# Fitting a nanobody to a Delftia DUF3168 protein

This site on the DUF3168 domain-containing protein from Delftia mixes hydrophobic helical surface with charged side chains and exposed loop backbone. A binder must cover the nonpolar groups without leaving the polar ones stripped of water and unpaired.

Target sequence: MAQHMQQQILAAWRVDLVLAATLAGDSVRVEGRNAYPVSALPAIDISAADEGIEPLSGGRGGLATLHREFLVDVTSIATGEQAREQAMELHAQIEERMGPAAGGVLHGLLIAPPRLRGIRGQWDDAATQPIYIVRGMWLCRYLTAEGAPRGPASHP

Starting nanobody: EVQLVESGGGLVQPGGSLTLSCAASGSSISGYLLAWYRQAPGKKRELVAGINKGGSTKYMDSVKGRFTISRDNAKNSVYLQMNSLRAEDTAVYYCTAEDWSAGSGGEDDYWGQGTLVTVSS

This is the structural model for those sequences.
Amino acid sequence: MAQHMQQQILAAWRVDLVLAATLAGDSVRVEGRNAYPVSALPAIDISAADEGIEPLSGGRGGLATLHREFLVDVTSIATGEQAREQAMELHAQIEERMGPAAGGVLHGLLIAPPRLRGIRGQWDDAATQPIYIVRGMWLCRYLTAEGAPRGPASHP
Amino acid sequence: EVQLVESGGGLVQPGGSLTLSCAASGSSISGYLLAWYRQAPGKKRELVAGINKGGSTKYMDSVKGRFTISRDNAKNSVYLQMNSLRAEDTAVYYCTAEDWSAGSGGEDDYWGQGTLVTVSS
């Protein structure tokens, strides 16, 4: 049974980023519930944010095609004396390796390459270790038929 | 619920080839992101290759050009063609189908029992 397209997109992000061989290696997860242990850093967390939906004309059988603008947060996390530098380097690798020419398993789920819309860096003041995080906000656009959120739709 | 069974592992000489198969039952795999992982003795399990529902693929660097992942939705199966095998490819290989649930590095995916590949002269 296929999952909602959001879940499929998040899983595809994880696969592509693990295989991109960034500084995070295989420390890449979808919507982690607990802080990463320090031994797993540098690491990436991938999480869903808001999704905007706009119906388009031209849907088959009288149903609309839904254009979905799904925002995904891809967060780079690092610790140690070089925490900021490492987190920024990890983000740079993500930007380079998820760029328009990258390809990968995310490609066939979207109508266009994911687009970086924003970046915020900050120290994690709640941590007992020096942890720096860089949150990248990525726009992932995809189509579904109205009422069918588990599969992509064709372009009208 | 998806059940996955790998086959095709065995002993092969360096430079040789094997095709791993993963047969799914219980549900169609046609909507799933599918992947192969491997785990060598004493080593961490690592993602080798992935393929999405539309057939787009990605590979770990060390296997690019040597391994090919493919899917046959009509046969409810996923394959890994392994060419130019090296000793470092020795591992138990697992196929997976995505089951997103948050918080894990793929631990919640559907997993097969694994098939052993040994590359030795």

All structures and binding effects here are computed rather than measured, and may be mistaken. Numbering is sequential along each chain, and residues belong to the binder unless marked as the target's. Each variant is built on the running best, initially the starting nanobody.

## Y32->F/Y59->D

Swapping in Y32->F/Y59->D is predicted to leave a far weaker binder. In CDR1, Y32 hydrogen-bonds to the backbone of target M1, and phenylalanine lacks its hydroxyl. In CDR2, aspartate puts a charge where Y59 grazes target L19. Either could be costly, but the variant cannot be placed reliably on the target.

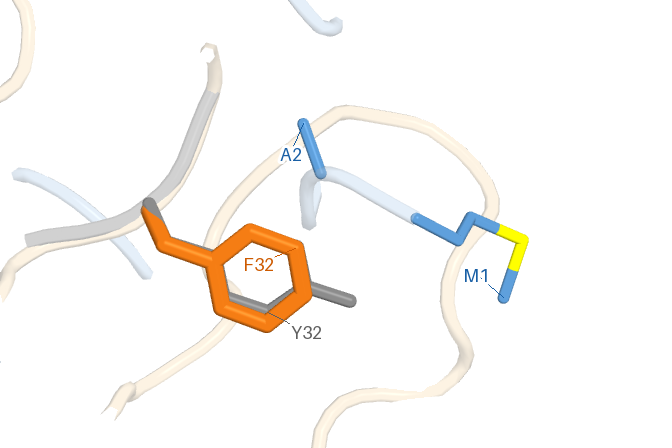
Y32->F beside target M1 and A2, with the old side chain gray, the new one orange and target residues blue. These views use one predicted model apiece and draw its polar contacts as dashes; a bond that most other predictions lack is treated as absent in the text.

## G31->H/N52->T

In silico, the affinity of G31->H/N52->T falls far below the running best. G31 in CDR1 skims target A2 and Q8, while N52 in CDR2 rests against target V105 and hydrogen-bonds to its backbone. The shorter, branched threonine may miss that bond, though no dependable structure confirms this.

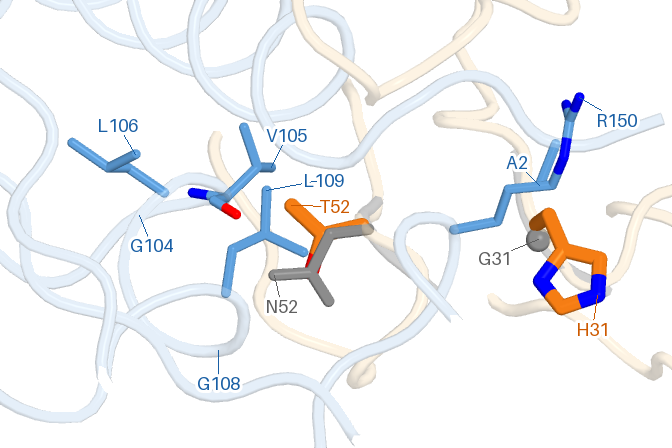
G31->H/N52->T near target A2, V105 and L109.

## W100->Q/G103->K

W100->Q/G103->K likely makes binding neither tighter nor looser, and is not kept. In CDR3, W100 lies against target Q7, L10 and V30, whereas glutamine meets target Q3, Q7 and A11, perhaps an even exchange. G103 brushes target V30, and its lysine replacement finds no lasting partner.

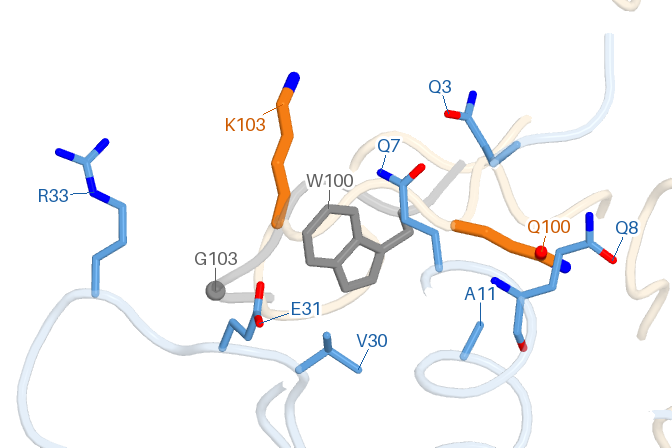
W100->Q/G103->K among target Q3, Q7, A11 and V30.

## S28->I/S56->T

For S28->I/S56->T, the prediction is much weaker affinity. S28 in CDR1 has no stable contact, and S56 in CDR2 lightly meets the target's G104 to G108 stretch. Threonine's extra methyl might crowd that stretch, but without a reliable complex the cause stays open.

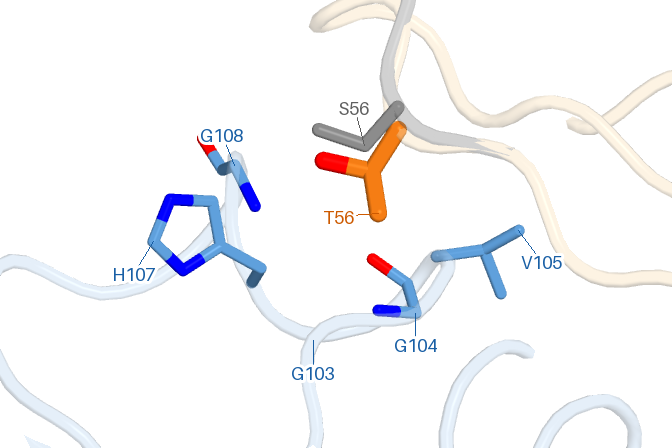
S56->T beside target G104, V105, H107 and G108.

## G50->M/T57->Y

The computed verdict on G50->M/T57->Y is greatly weakened binding. In CDR2, G50 lies just within reach of target V15, L19 and V105, and T57 borders target G104 and V105. No clear binding mode emerges. Methionine suits the hydrophobic surroundings, but either new side chain may be too large.

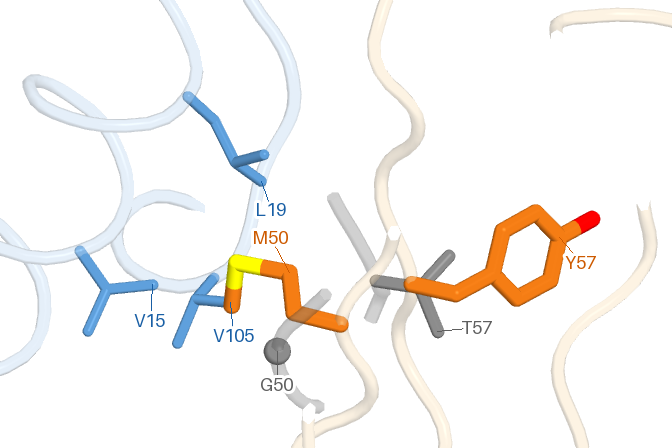
G50->M/T57->Y with target V15, L19 and V105.

## Y59->P/G105->E

Grafting Y59->P/G105->E onto the running best greatly loosens its predicted grip and leaves its placement uncertain. Proline removes a backbone NH and could distort the strand near target L19. In CDR3, the backbone of G105 hydrogen-bonds to target R14, an arrangement that an added charge might disturb.

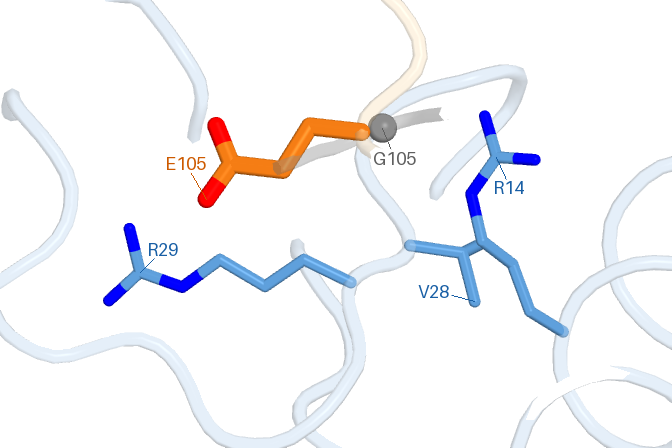
G105->E near target R14, V28 and R29.

## K53->Y/G105->Q

Swapping in K53->Y/G105->Q is expected to give an equally good binder, so the running best stands. K53 in CDR2 hydrogen-bonds to target Q8 and the target R150 backbone and touches target L109 and P152. Tyrosine retains only the P152 contact.

Q105 keeps the backbone bond to target R14, adds one to the target D26 backbone and leans on target R29, while S104 pairs backbones with target V30. Gains and losses plausibly cancel.

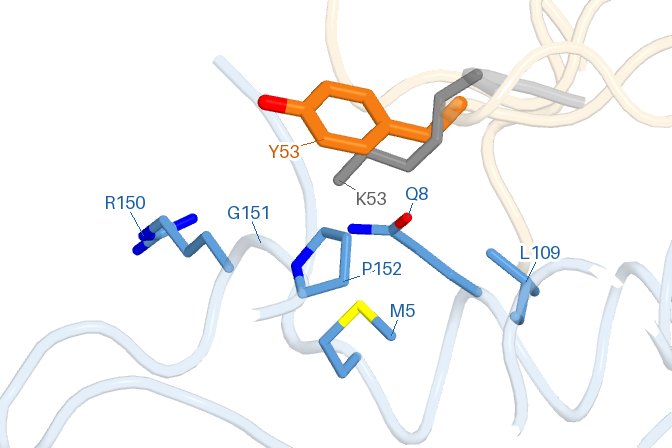
K53->Y among target Q8, L109, R150 and P152.

## A102->H/G103->H

In silico, the affinity of A102->H/G103->H is on par with the running best, which stays. Position 102 makes no sustained contact with either side chain. H103 grazes target Q7 and R33 as well as V30, probably too lightly to matter.

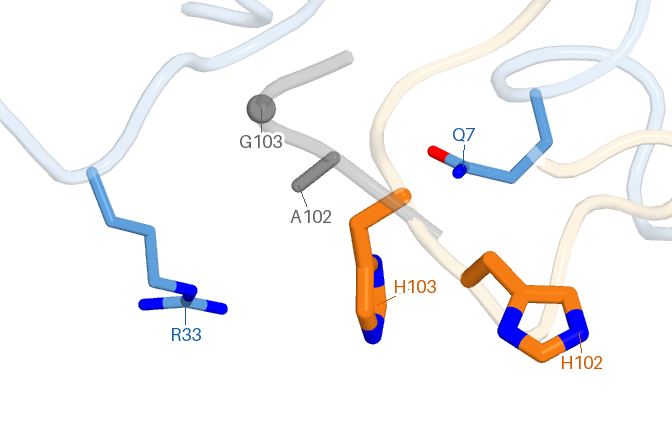
A102->H/G103->H near target Q7 and R33.

## N52->M/Y59->D

N52->M/Y59->D is predicted to make a far looser binder, with no settled orientation. Methionine cannot reproduce the asparagine amide's hydrogen bonding at target V105, and aspartate again replaces the ring near target L19. Both positions have featured in earlier losses, so blame cannot be divided.

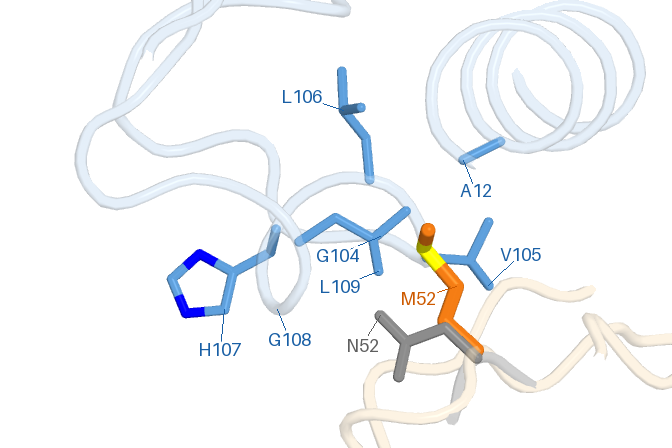
N52->M beside target A12, V105 and L109.

## G50->L/T57->R

With G50->L/T57->R, modelled affinity drops steeply and no trustworthy complex forms. Leucine, like methionine, may overfill the space facing target V15, L19 and V105. The long, charged arginine near target G104 could also contribute.

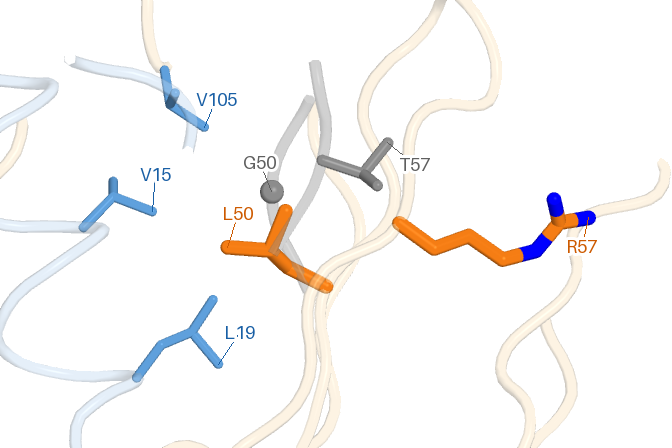
G50->L/T57->R with target V15, L19 and V105.

## S101->M/G106->P

The computed call on S101->M/G106->P is weakened binding. S101 has no persistent partner and G106 only skims target R14, so contacts explain little. Proline may restrict the CDR3 backbone, although the variant's placement is unresolved.

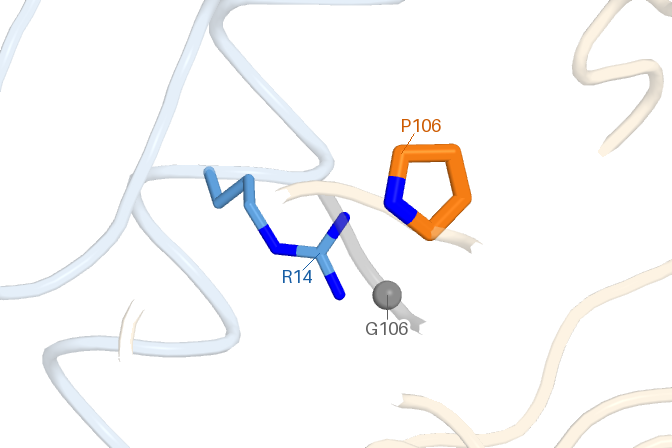
G106->P beside target R14.

## K53->I/W100->Y

Grafting K53->I/W100->Y onto the running best greatly improves its predicted grip, and both mutations carry forward. Isoleucine gives up lysine's hydrogen bonds but nestles against target Q8, L109 and P152, possibly avoiding the cost of burying a charge. Y100 contacts target A11 in place of tryptophan's partners, target Q7, L10 and V30. Neither mutation can be credited alone.

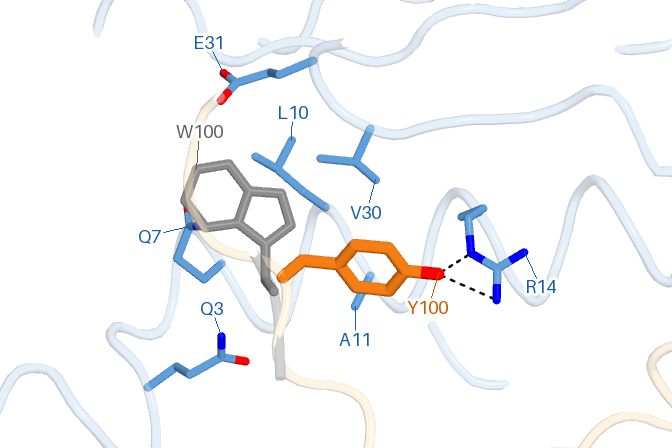
W100->Y among target Q7, L10, A11 and V30.

## G31->N/G50->A

Swapping in G31->N/G50->A yields a stronger predicted binder and the new running best. N31 settles against target M1 and A2, where glycine offered only glancing contact. A50 still just reaches target V15, L19 and V105, suggesting that a methyl fits where longer chains may not.

Elsewhere, K58 hydrogen-bonds to the target G103 backbone and D109 forms a salt bridge with target R14, while L33 loses target A11.

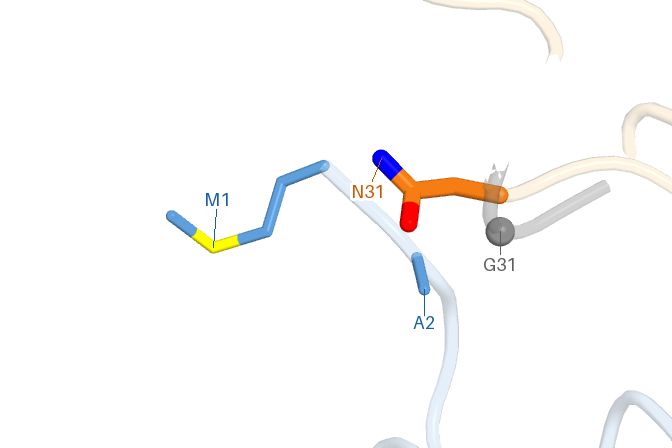
G31->N beside target M1 and A2.

## S56->G/G106->I

In silico, affinity declines sharply with S56->G/G106->I. Position 56 keeps its faint contacts with target G104, V105 and G108, while position 106 loses its light touch on target R14. The damage appears indirect: hydrogen bonds from Y37 to target R14 and from N52 to target V105 disappear, as does L33's contact with target A12.

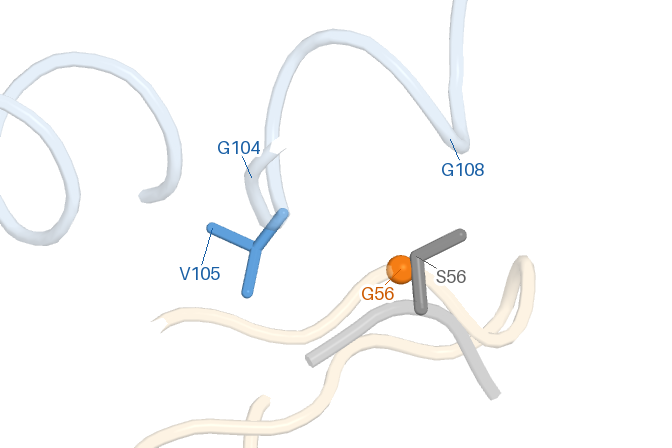
S56->G near target G104, V105 and G108.

## K58->E/Y100->T

K58->E/Y100->T is expected to make a much looser binder. K58 in CDR2 lies across target D16, L19 and G104. Glutamate gains a salt bridge to target R97, but loses the bond to target G103 and brings negative charge close to target D16.

T100 retains contact with target Q7 and A11 and adds hydrogen bonds to target Q3 and the Q7 backbone. Repulsion, loss of the ring, or both may outweigh the new bonds.

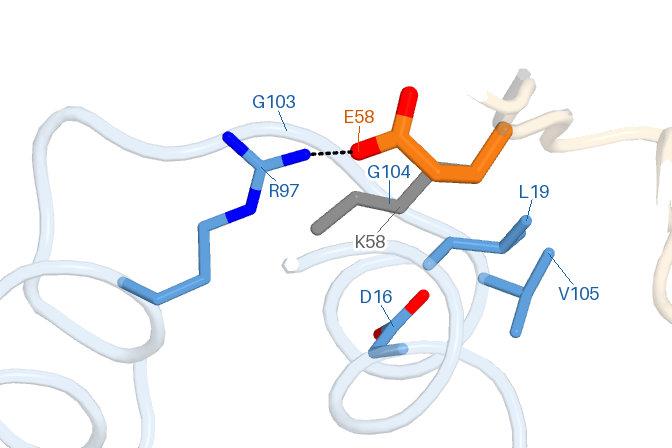
K58->E among target D16, L19, R97 and G104.

## D99->R/E107->R

For D99->R/E107->R, predicted affinity improves, and this CDR3 pair joins the running best. D99 scarcely reaches target Q3, whereas the longer arginine lies against it and hydrogen-bonds to the target M1 backbone. Position 107 has no steady contact before or after, though its charge reversal could act at a distance.

Y100 gains hydrogen bonds to target Q3 and E31. The gains apparently outweigh contacts lost between L33 and target A12, K58 and target G103, and E98 and target A11.

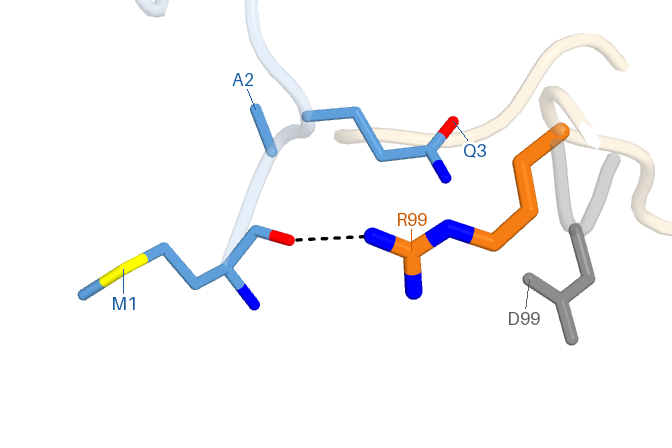
D99->R beside target M1, A2 and Q3.

## A50->M/G105->Y

The computed verdict on A50->M/G105->Y is far weaker binding, without a credible bound structure. Methionine again adds bulk facing target V15, L19 and V105, consistent with crowding. Tyrosine may also fit poorly where G105 brushes target R14 and V28.

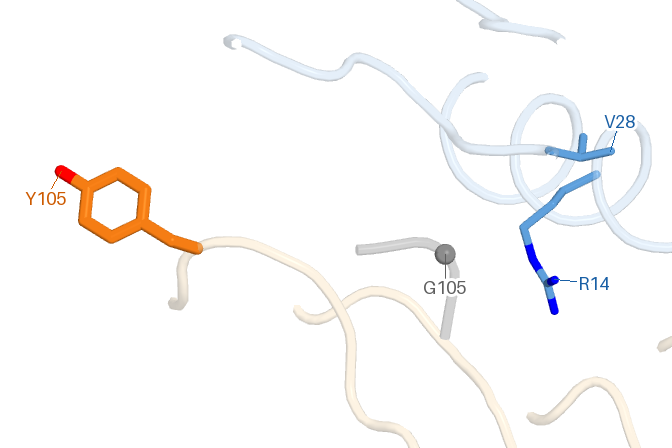
G105->Y near target R14 and V28.

## What this target wants from a binder

The best design carries G31->N/G50->A/K53->I/D99->R/W100->Y/E107->R. It is predicted to bind far better than the start, through a confidently modelled interface.

Final sequence: EVQLVESGGGLVQPGGSLTLSCAASGSSISNYLLAWYRQAPGKKRELVAAINIGGSTKYMDSVKGRFTISRDNAKNSVYLQMNSLRAEDTAVYYCTAERYSAGSGGRDDYWGQGTLVTVSS

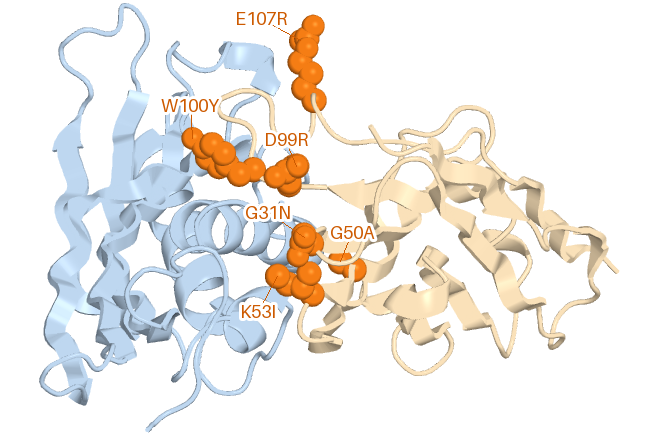
The final complex, with the target pale blue, the binder pale orange and side chains that differ from the start as orange spheres.

The predictions favor hydrophobic cover at the centre, with L33 on target V15 and framework L47 across target V15, V18 and L19. Polar groups need partners: Y37 hydrogen-bonds to target R14, E98 forms a salt bridge with it, N52 bonds to the target V105 backbone, and binder G103 pairs backbones with target V30.

Around this core, they favor lysine at 58 beside target D16, asparagine at 31 and arginine at 99 along the target's N-terminus, and tyrosine at 100 against target Q7, L10, V30 and E31, together with isoleucine at 53.

Because the mutations come in pairs, the cautions are inferences. The predictions favor keeping position 50 small and the amide at 52 intact, and avoiding negative charge at 58, bulk at 57 and the tested replacements of S56, Y59 and G106.